A histidine on a surface strand of bacterial peptide deformylase, with small and aliphatic side chains on one hand and a group of glutamates on the other, marks the site considered here. The binder is a helical miniprotein of 72 residues. Every structure and binding effect described below comes from computation, and none has been measured.

Target sequence: MIETVPIIQLGNPILRQKAVWVEDIHGEHIQKLIDDLIATVSQANGVGIAAPQVAESYRLFIVASRPNSRYPDAPEMEPTAMINPKIIAHSTEVVKGWEGCLSIPGIRGLVPRYQEIEIEYTDRNCQIQKQELSDFIARIFQHEYDHLEGKVFLDRVESTYELMTETEYQKQI

Starting binder: SEALLAAIERQRRRVRENPGNPGLRRLKERLIDEVADVRDDPEAAMRVVDEFAKHMPGAEVVVSLRRGVEAA

Folding the sequences together gives this model.
């Protein structure tokens, strides 16, 4: 049964742990977690969610860019589970962009990320995938990757002048 | 060495045939060219590979060129 799950918020110590390698990708627990994460991010109008955000400290996240009320200009893609992901290359170019986090409700920050990355991950069918990502989808990947390292986007914001509330952000888009 | 020269030529072909995103492509091309410039000095070539590996630790071009330098 596919169910949405509670999202933990900043201050919960699980968000500060390094997540553990996924061994049993085909196992019932991991496959159910993938389905539940996809449902949870969709219901929350998110564009990505990491397993630690639902108190499952595994190296697993969903990238699910699509236009919605929180991200009206997001490019569309199929929700994709990325297991044991790696960043194997990144551009020297860094760009700032506004980010929010389901675990940090009500706040957006202007965050520097690599403009282009090359990644490797295992998909839910245990197949190795290798590809380049750029711009917004690369930003989502790096945001979710940080959760696997116990980092949140606030750790990368360079000044409190580069924060805003969700309410004020929405007036500008 | 012959191994390193072969790796340089193979990586130039790979980048030309599958250029990818422009920033990553330029970085790969720069790595290949800088290794080629010092190909007769294995210690200098390895220093170039190690510097670019900071940005591309898992990239095929880095793995391939490192192996070529080690064989020199």
């Amino acid at each position: 049964m596919i169910e949405t799950v509670p999202i933990i918020q900043l201050g919960n110590p699980i968000l500060r742990q390094k997540a553990v390698w996924v061994e049993d990708i085909h196992g019932e627990h991991i496959q159910k977690l993938i389905d539940d994460l996809i449902a949870t991010v969709s219901q929350a109008n998110g564009v990505g969610i990491a397993a630690p955000q639902v108190a499952e400290s595994y190296r697993l996240f969903i990238v699910a860019s699509r236009p919605n009320s929180r991200y009206p200009d997001a490019p569309e893609m199929e929700p994709t589970a990325m297991i044991n992901p790696k960043i194997i290359a990144h551009s020297t170019e860094v760009v700032k962009g506004w980010e929010g986090c389901l675990s940090i409700p009500g706040i957006r920050g202007l965050v520097p990320r690599y403009q282009e990355i090359e990644i490797e991950y295992t998909d839910r069918n245990c197949q190795i995938q290798k590809q380049e990502l750029s711009d917004f989808i690369a930003r989502i990947f790096q945001h979710e990757y940080d959760h696997l390292e116990g980092k949140v986007f606030l750790d990368r914001v360079e000044s409190t002048y580069e924060l805003m509330t969700e309410t004020e952000y929405q007036k500008q888009i | 060495s012959e191994a390193l020269l072969a790796a340089i030529e193979r990586q130039r072909r790979r980048v030309r045939e599958n250029p990818g995103n422009p920033g990553l492509r330029r970085l790969k091309e720069r790595l290949i060219d800088e290794v080629a410039d010092v190909r007769d000095d294995p210690e200098a070539a390895m220093r170039v590979v190690d510097e670019f590996a900071k940005h591309m630790p898992g990239a095929e071009v880095v793995v391939s060129l490192r192996r070529g330098v080690e064989a020199a």

In the starting model, binder Leu24 rests against that histidine, His90, and against target Ala89, Glu116, Ile117 and Glu132. Binder Lys28 forms salt bridges with target Glu118 and Glu132, while binder His55 and Gly58 make main-chain hydrogen bonds to target His90 and Ile88, respectively. All target residues discussed are numbered 86 or higher. Each design is built from, and compared with, the current lead, initially this starting binder.

The design G23N/G58N/A59V is far inferior by the score. In the current lead, the backbones of the two glycines bond to target Glu116 and Ile88, and Ala59 lies lightly against the target. The variant has no reliable predicted pose. Larger side chains may crowd these close approaches, although the three effects cannot be separated.

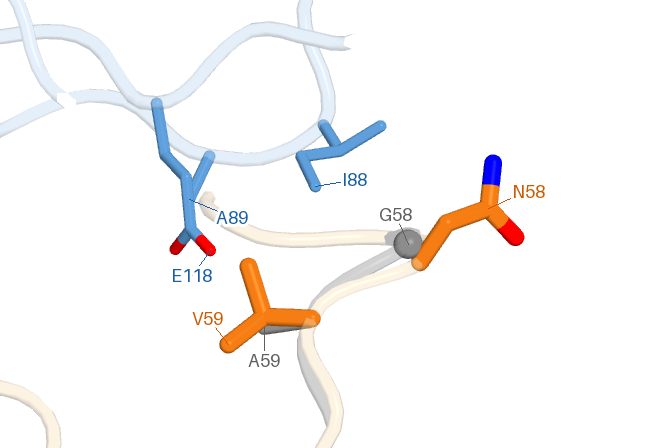
A59V and G58N laid onto the earlier pose beside target Ile88, Ala89 and Glu118, with old side chains gray, new ones orange and target residues blue. Here and below, any dashes link polar atoms that lie close in one sampled model; the description keeps to bonds found in a majority of the models.

H55Y is superior by the score and becomes the current lead. Like the histidine it replaces on helix 3, the tyrosine bonds to the backbone of target His90 and lies against His90 and Thr92. The larger ring may cover this surface better, but the unchanged contacts do not themselves explain the gain.

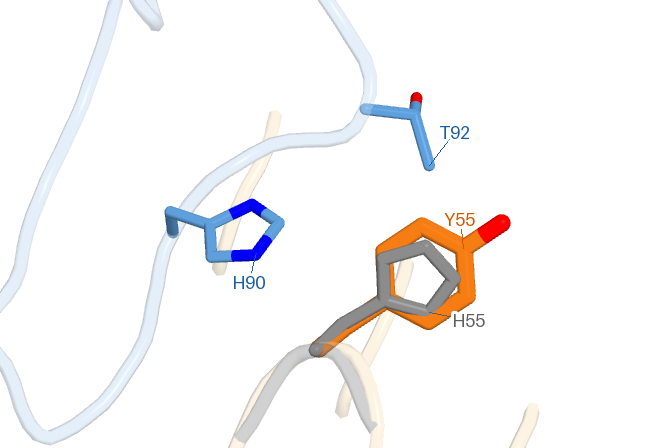
H55Y beside target His90 and Thr92.

With P22S/L24I, on helix 2, the design is inferior by the score. Ser22 adds a hydrogen bond to target Glu132, and Ile24 keeps the leucine's partners while also reaching Glu118. However, binder Asn21 loses its hydrogen bonds to Glu132 and its contact with Glu116. The cost to this unmutated neighbor may outweigh the new interactions.

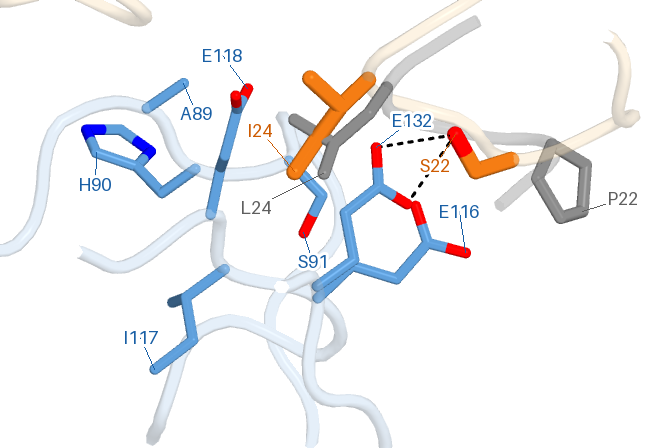
L24I and P22S among target Ala89, His90, Glu116, Glu118 and Glu132.

N21Q/R26E/K28Q proves far inferior by the score. Gln21 retains a backbone hydrogen bond to target Glu132, but helix 2 loses the salt bridges from Arg26 to Glu93 and from Lys28 to Glu118 and Glu132. Neither replacement makes a lasting contact. Withdrawing positive charge from so acidic a surface is a plausible cause.

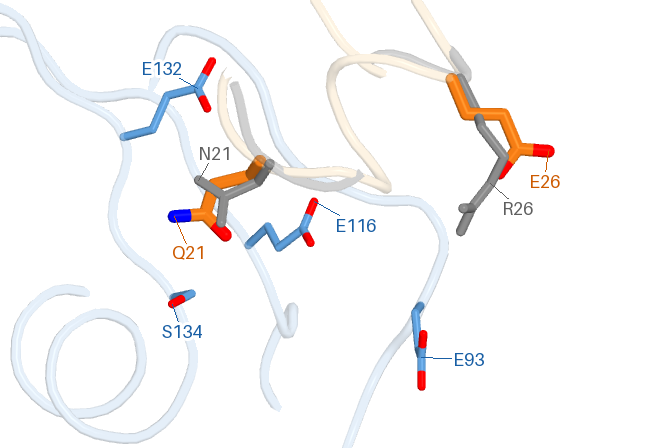
N21Q and R26E with target Glu93, Glu116, Glu132 and Ser134.

By the score, E17K/K28R/Y55R is also far inferior, and it cannot be placed on the target with confidence. Binder Glu17, on helix 1, has no stable contact to lose, and arginine preserves the charge at position 28. Suspicion therefore falls on exchanging the ring that covers target His90 and Thr92 for a flexible, charged chain.

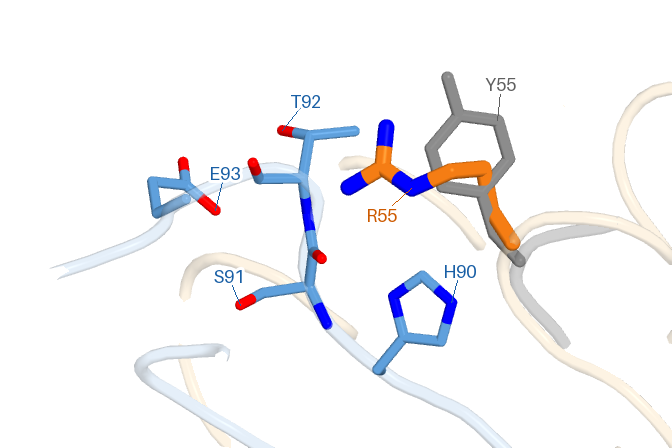
Y55R laid onto the earlier pose near target His90, Ser91, Thr92 and Glu93.

K28R/A59S is superior by the score, and both mutations join Tyr55 in the current lead. Arg28 keeps the salt bridges to target Glu118 and Glu132, and loop residue Ser59 keeps the main-chain bond to Ile88 that alanine makes in the preceding lead. The broad guanidinium group may span two carboxylates more easily than lysine does, though either mutation could be responsible. Arg28 is evidently tolerated when E17K and Y55R are absent.

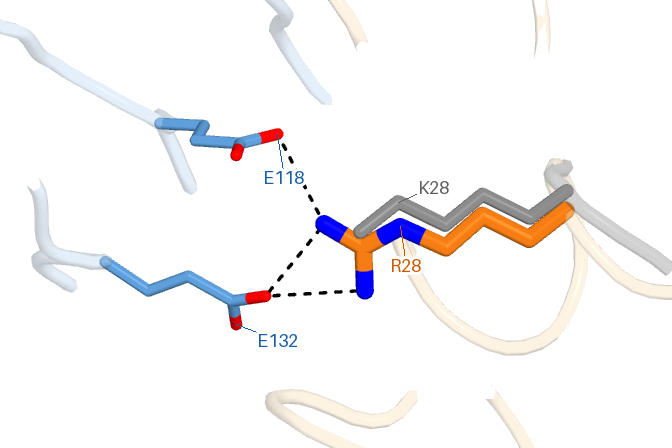
K28R with target Glu118 and Glu132.

R10Q/N21K/G58Y gives a design that is superior by the score, and all three mutations are carried forward. Position 10 makes no steady contact before or after. Lys21 gives up the asparagine's side-chain hydrogen bond to target Glu132, retains the backbone one, and now lies along Glu132, Leu133 and Ser134 as well as Glu116. Tyr58 preserves the main-chain bond to Ile88 and adds packing against Lys86 and Ile88, while binder Leu24 gains contact with Glu118. Wider coverage by the two loops probably contributes, and position 58 clearly has room for more than glycine.

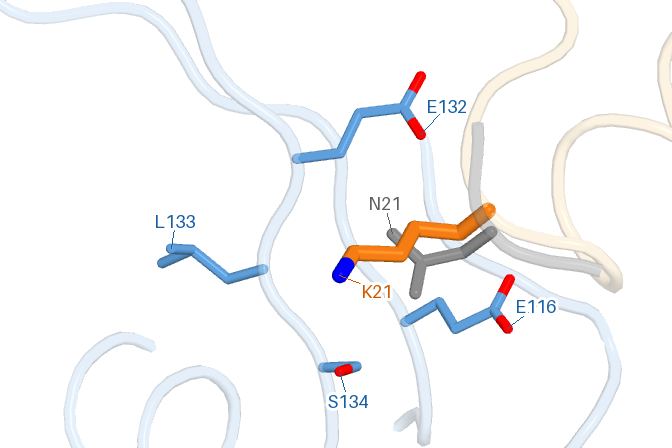
N21K beside target Glu116, Glu132, Leu133 and Ser134.

Against this new lead, L24H/R28Y is far inferior by the score and yields no dependable pose. Histidine puts a polar ring where leucine fits between the target strands, and tyrosine cannot replace the arginine's salt bridges to Glu118 and Glu132. Either change could unseat helix 2.

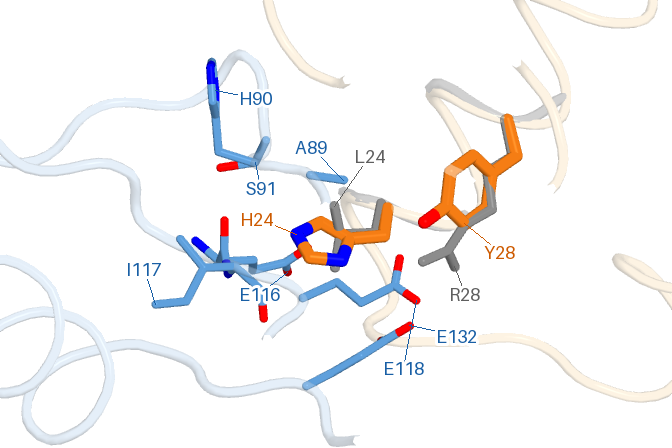
L24H and R28Y laid onto the earlier pose among target Ala89, His90, Ile117, Glu118 and Glu132.

The combination K21E/R28W/Y58W is far inferior by the score, with its binding mode unresolved. It removes two positive charges from beside the target glutamates and introduces a negative one, which is expected to cause repulsion. Whether tryptophan could take over the tyrosine's packing against Lys86 and Ile88 remains open.

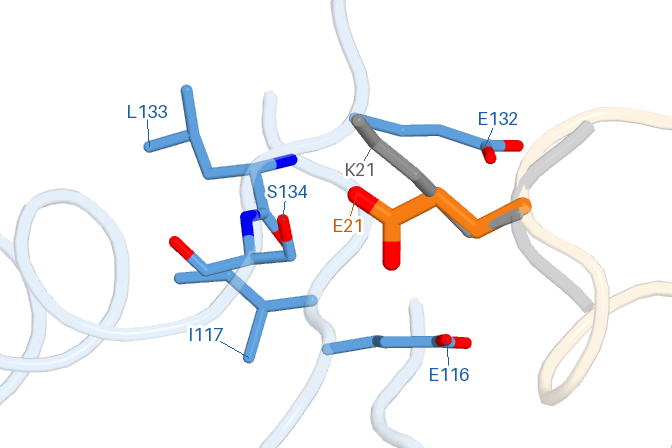
K21E laid onto the earlier pose near target Glu116, Glu132, Leu133 and Ser134.

K21M/L27K is likewise far inferior by the score, and no convincing complex emerges. Methionine keeps a long side chain at position 21 but lacks the charge suited to target Glu116 and Glu132. Binder Leu27 only grazes His90 and Thr92 in the current lead, so its contacts say little about the effect of lysine there.

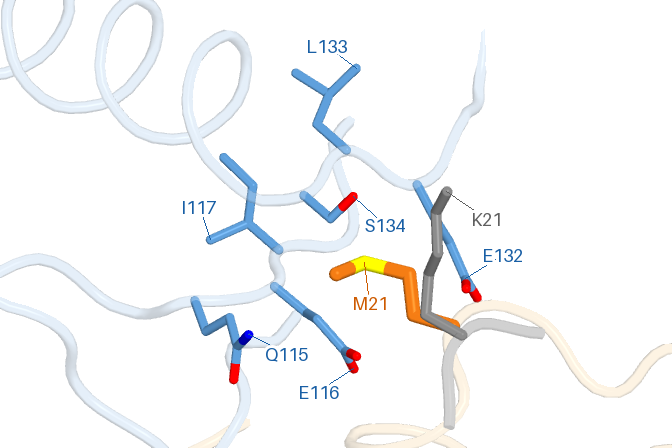
K21M laid onto the earlier pose near target Glu116, Glu132, Leu133 and Ser134.

Introducing P22M/L24H/K54S leaves the design far inferior by the score and its placement uncertain. Binder Pro22 and Lys54 merely brush target Glu116 and His90, whereas Leu24 is extensively packed. This second setback involving L24H suggests a need for an aliphatic residue there, although losing the proline could also alter the start of helix 2.

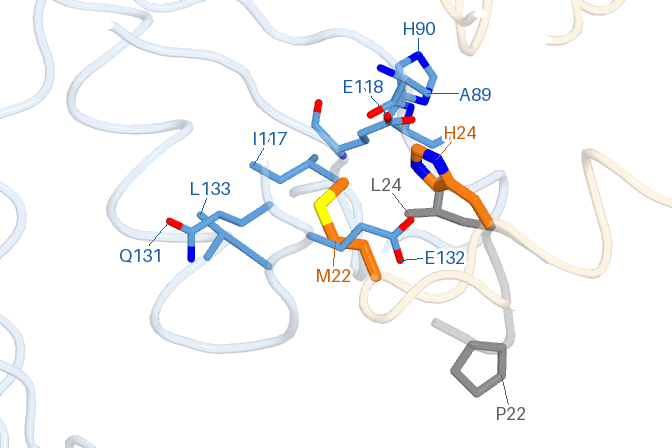
L24H and P22M laid onto the earlier pose with target Ala89, His90, Ile117, Glu118 and Glu132.

K21E/L24P/Y55T is far inferior by the score and lacks a trustworthy pose. Three contacts are disturbed together: glutamate replaces the lysine beside target Glu116 and Glu132, proline removes the leucine's side chain and backbone amide hydrogen, and threonine offers His90 and Thr92 less surface than tyrosine. Any of these might suffice.

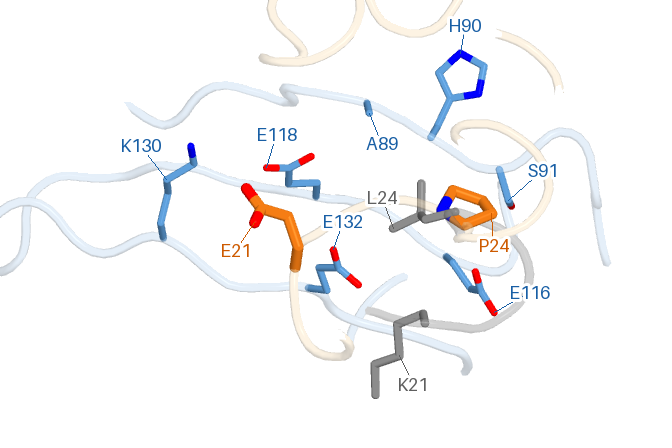
L24P and K21E laid onto the earlier pose with target Ala89, His90, Glu116, Glu118 and Glu132.

For G23Y/Y55H/S59I, the result is far inferior by the score, with no well-defined complex. Restoring histidine undoes an earlier gain against target His90 and Thr92, yet the starting binder docks with that residue. Added bulk probably contributes too, either at Gly23, whose backbone bonds to Glu116, or at Ser59, which now just skims Ile88, Ala89 and Glu118.

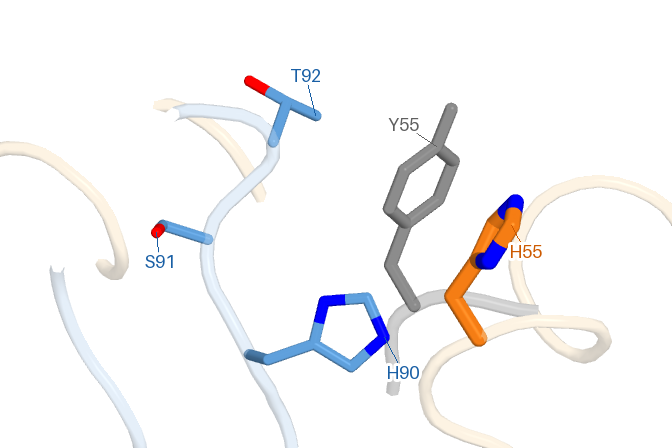
Y55H laid onto the earlier pose beside target His90, Ser91 and Thr92.

G20R/R26H/Y58W is far inferior by the score, and its position on the target is not established. Histidine, being mostly neutral, is unlikely to sustain the salt bridge from Arg26 to target Glu93. Arginine may also strain the loop at Gly20, which scarcely meets Glu132, and tryptophan may fit Lys86 and Ile88 less well than tyrosine.

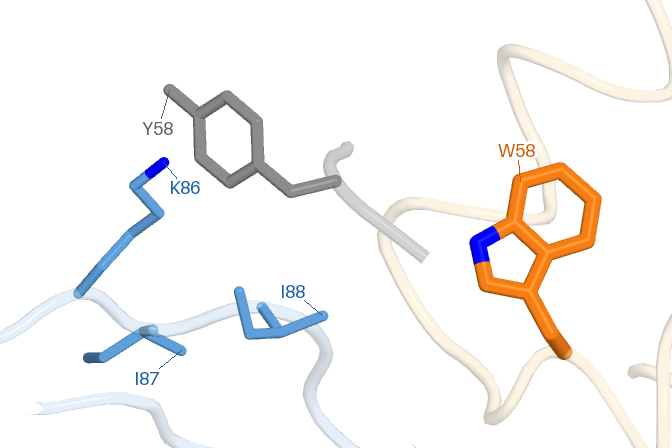
Y58W laid onto the earlier pose beside target Lys86, Ile87 and Ile88.

By the score, K21R/Y55E/Y58L is far inferior, and its pose is unreliable. Position 21 stays positive, but both tyrosines are lost, one from target His90 and Thr92 and the other from Lys86 and Ile88. Reduced aromatic packing and an extra acid near an acidic surface are reasonable explanations, though neither is isolated.

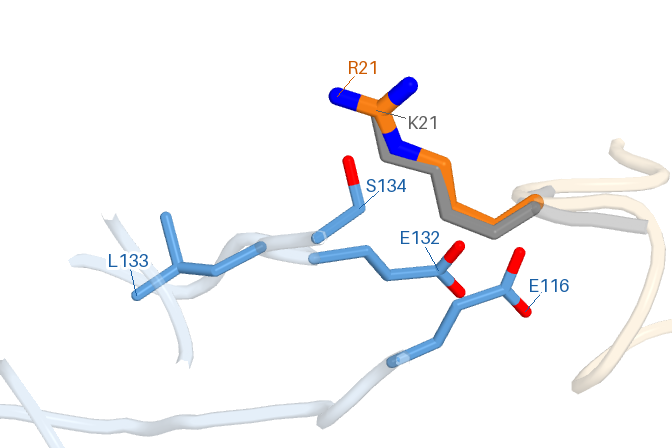
K21R with target Glu116, Glu132, Leu133 and Ser134.

The best design overall carries R10Q/N21K/K28R/H55Y/G58Y/A59S. It is far superior to the starting binder by the score, and its interface is predicted with confidence.

Final binder: SEALLAAIEQQRRRVRENPGKPGLRRLRERLIDEVADVRDDPEAAMRVVDEFAKYMPYSEVVVSLRRGVEAA

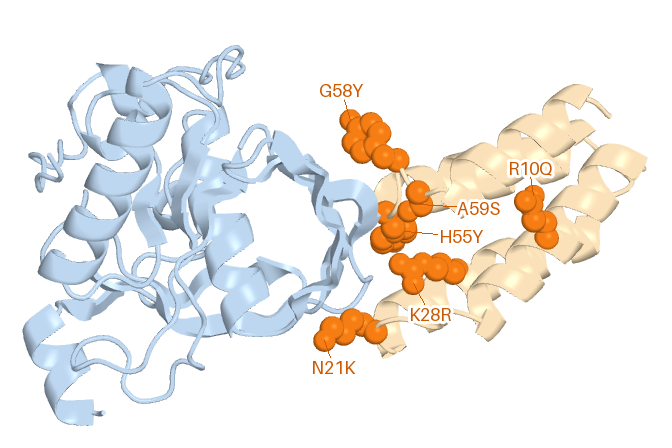
The whole final complex, with the target pale blue, the binder pale orange and side chains that differ from the start as orange spheres.

The predictions favor a binder with an aliphatic center flanked by positive charge. Leu24 packs across the target strands around Ala89, His90 and Ile117, and its backbone and that of Gly23 bond to Glu116. Arg26 pairs with target Glu93, Arg28 with Glu118 and Glu132, and Lys21 extends along Glu116 and Glu132 to Ser134. On the strand bearing target Ile88 and His90, the models favor main-chain hydrogen bonds backed by tyrosines at binder positions 55 and 58, with Met56 against Ala89. Only the benefit of Tyr55 is shown by a single mutation.

The choices to avoid are inferred from combined mutations and are correspondingly less certain. They are acidic residues facing the glutamates, loss of the basic side chains, histidine or proline at position 24, bulk at positions 23 and 59, and replacement of either tyrosine.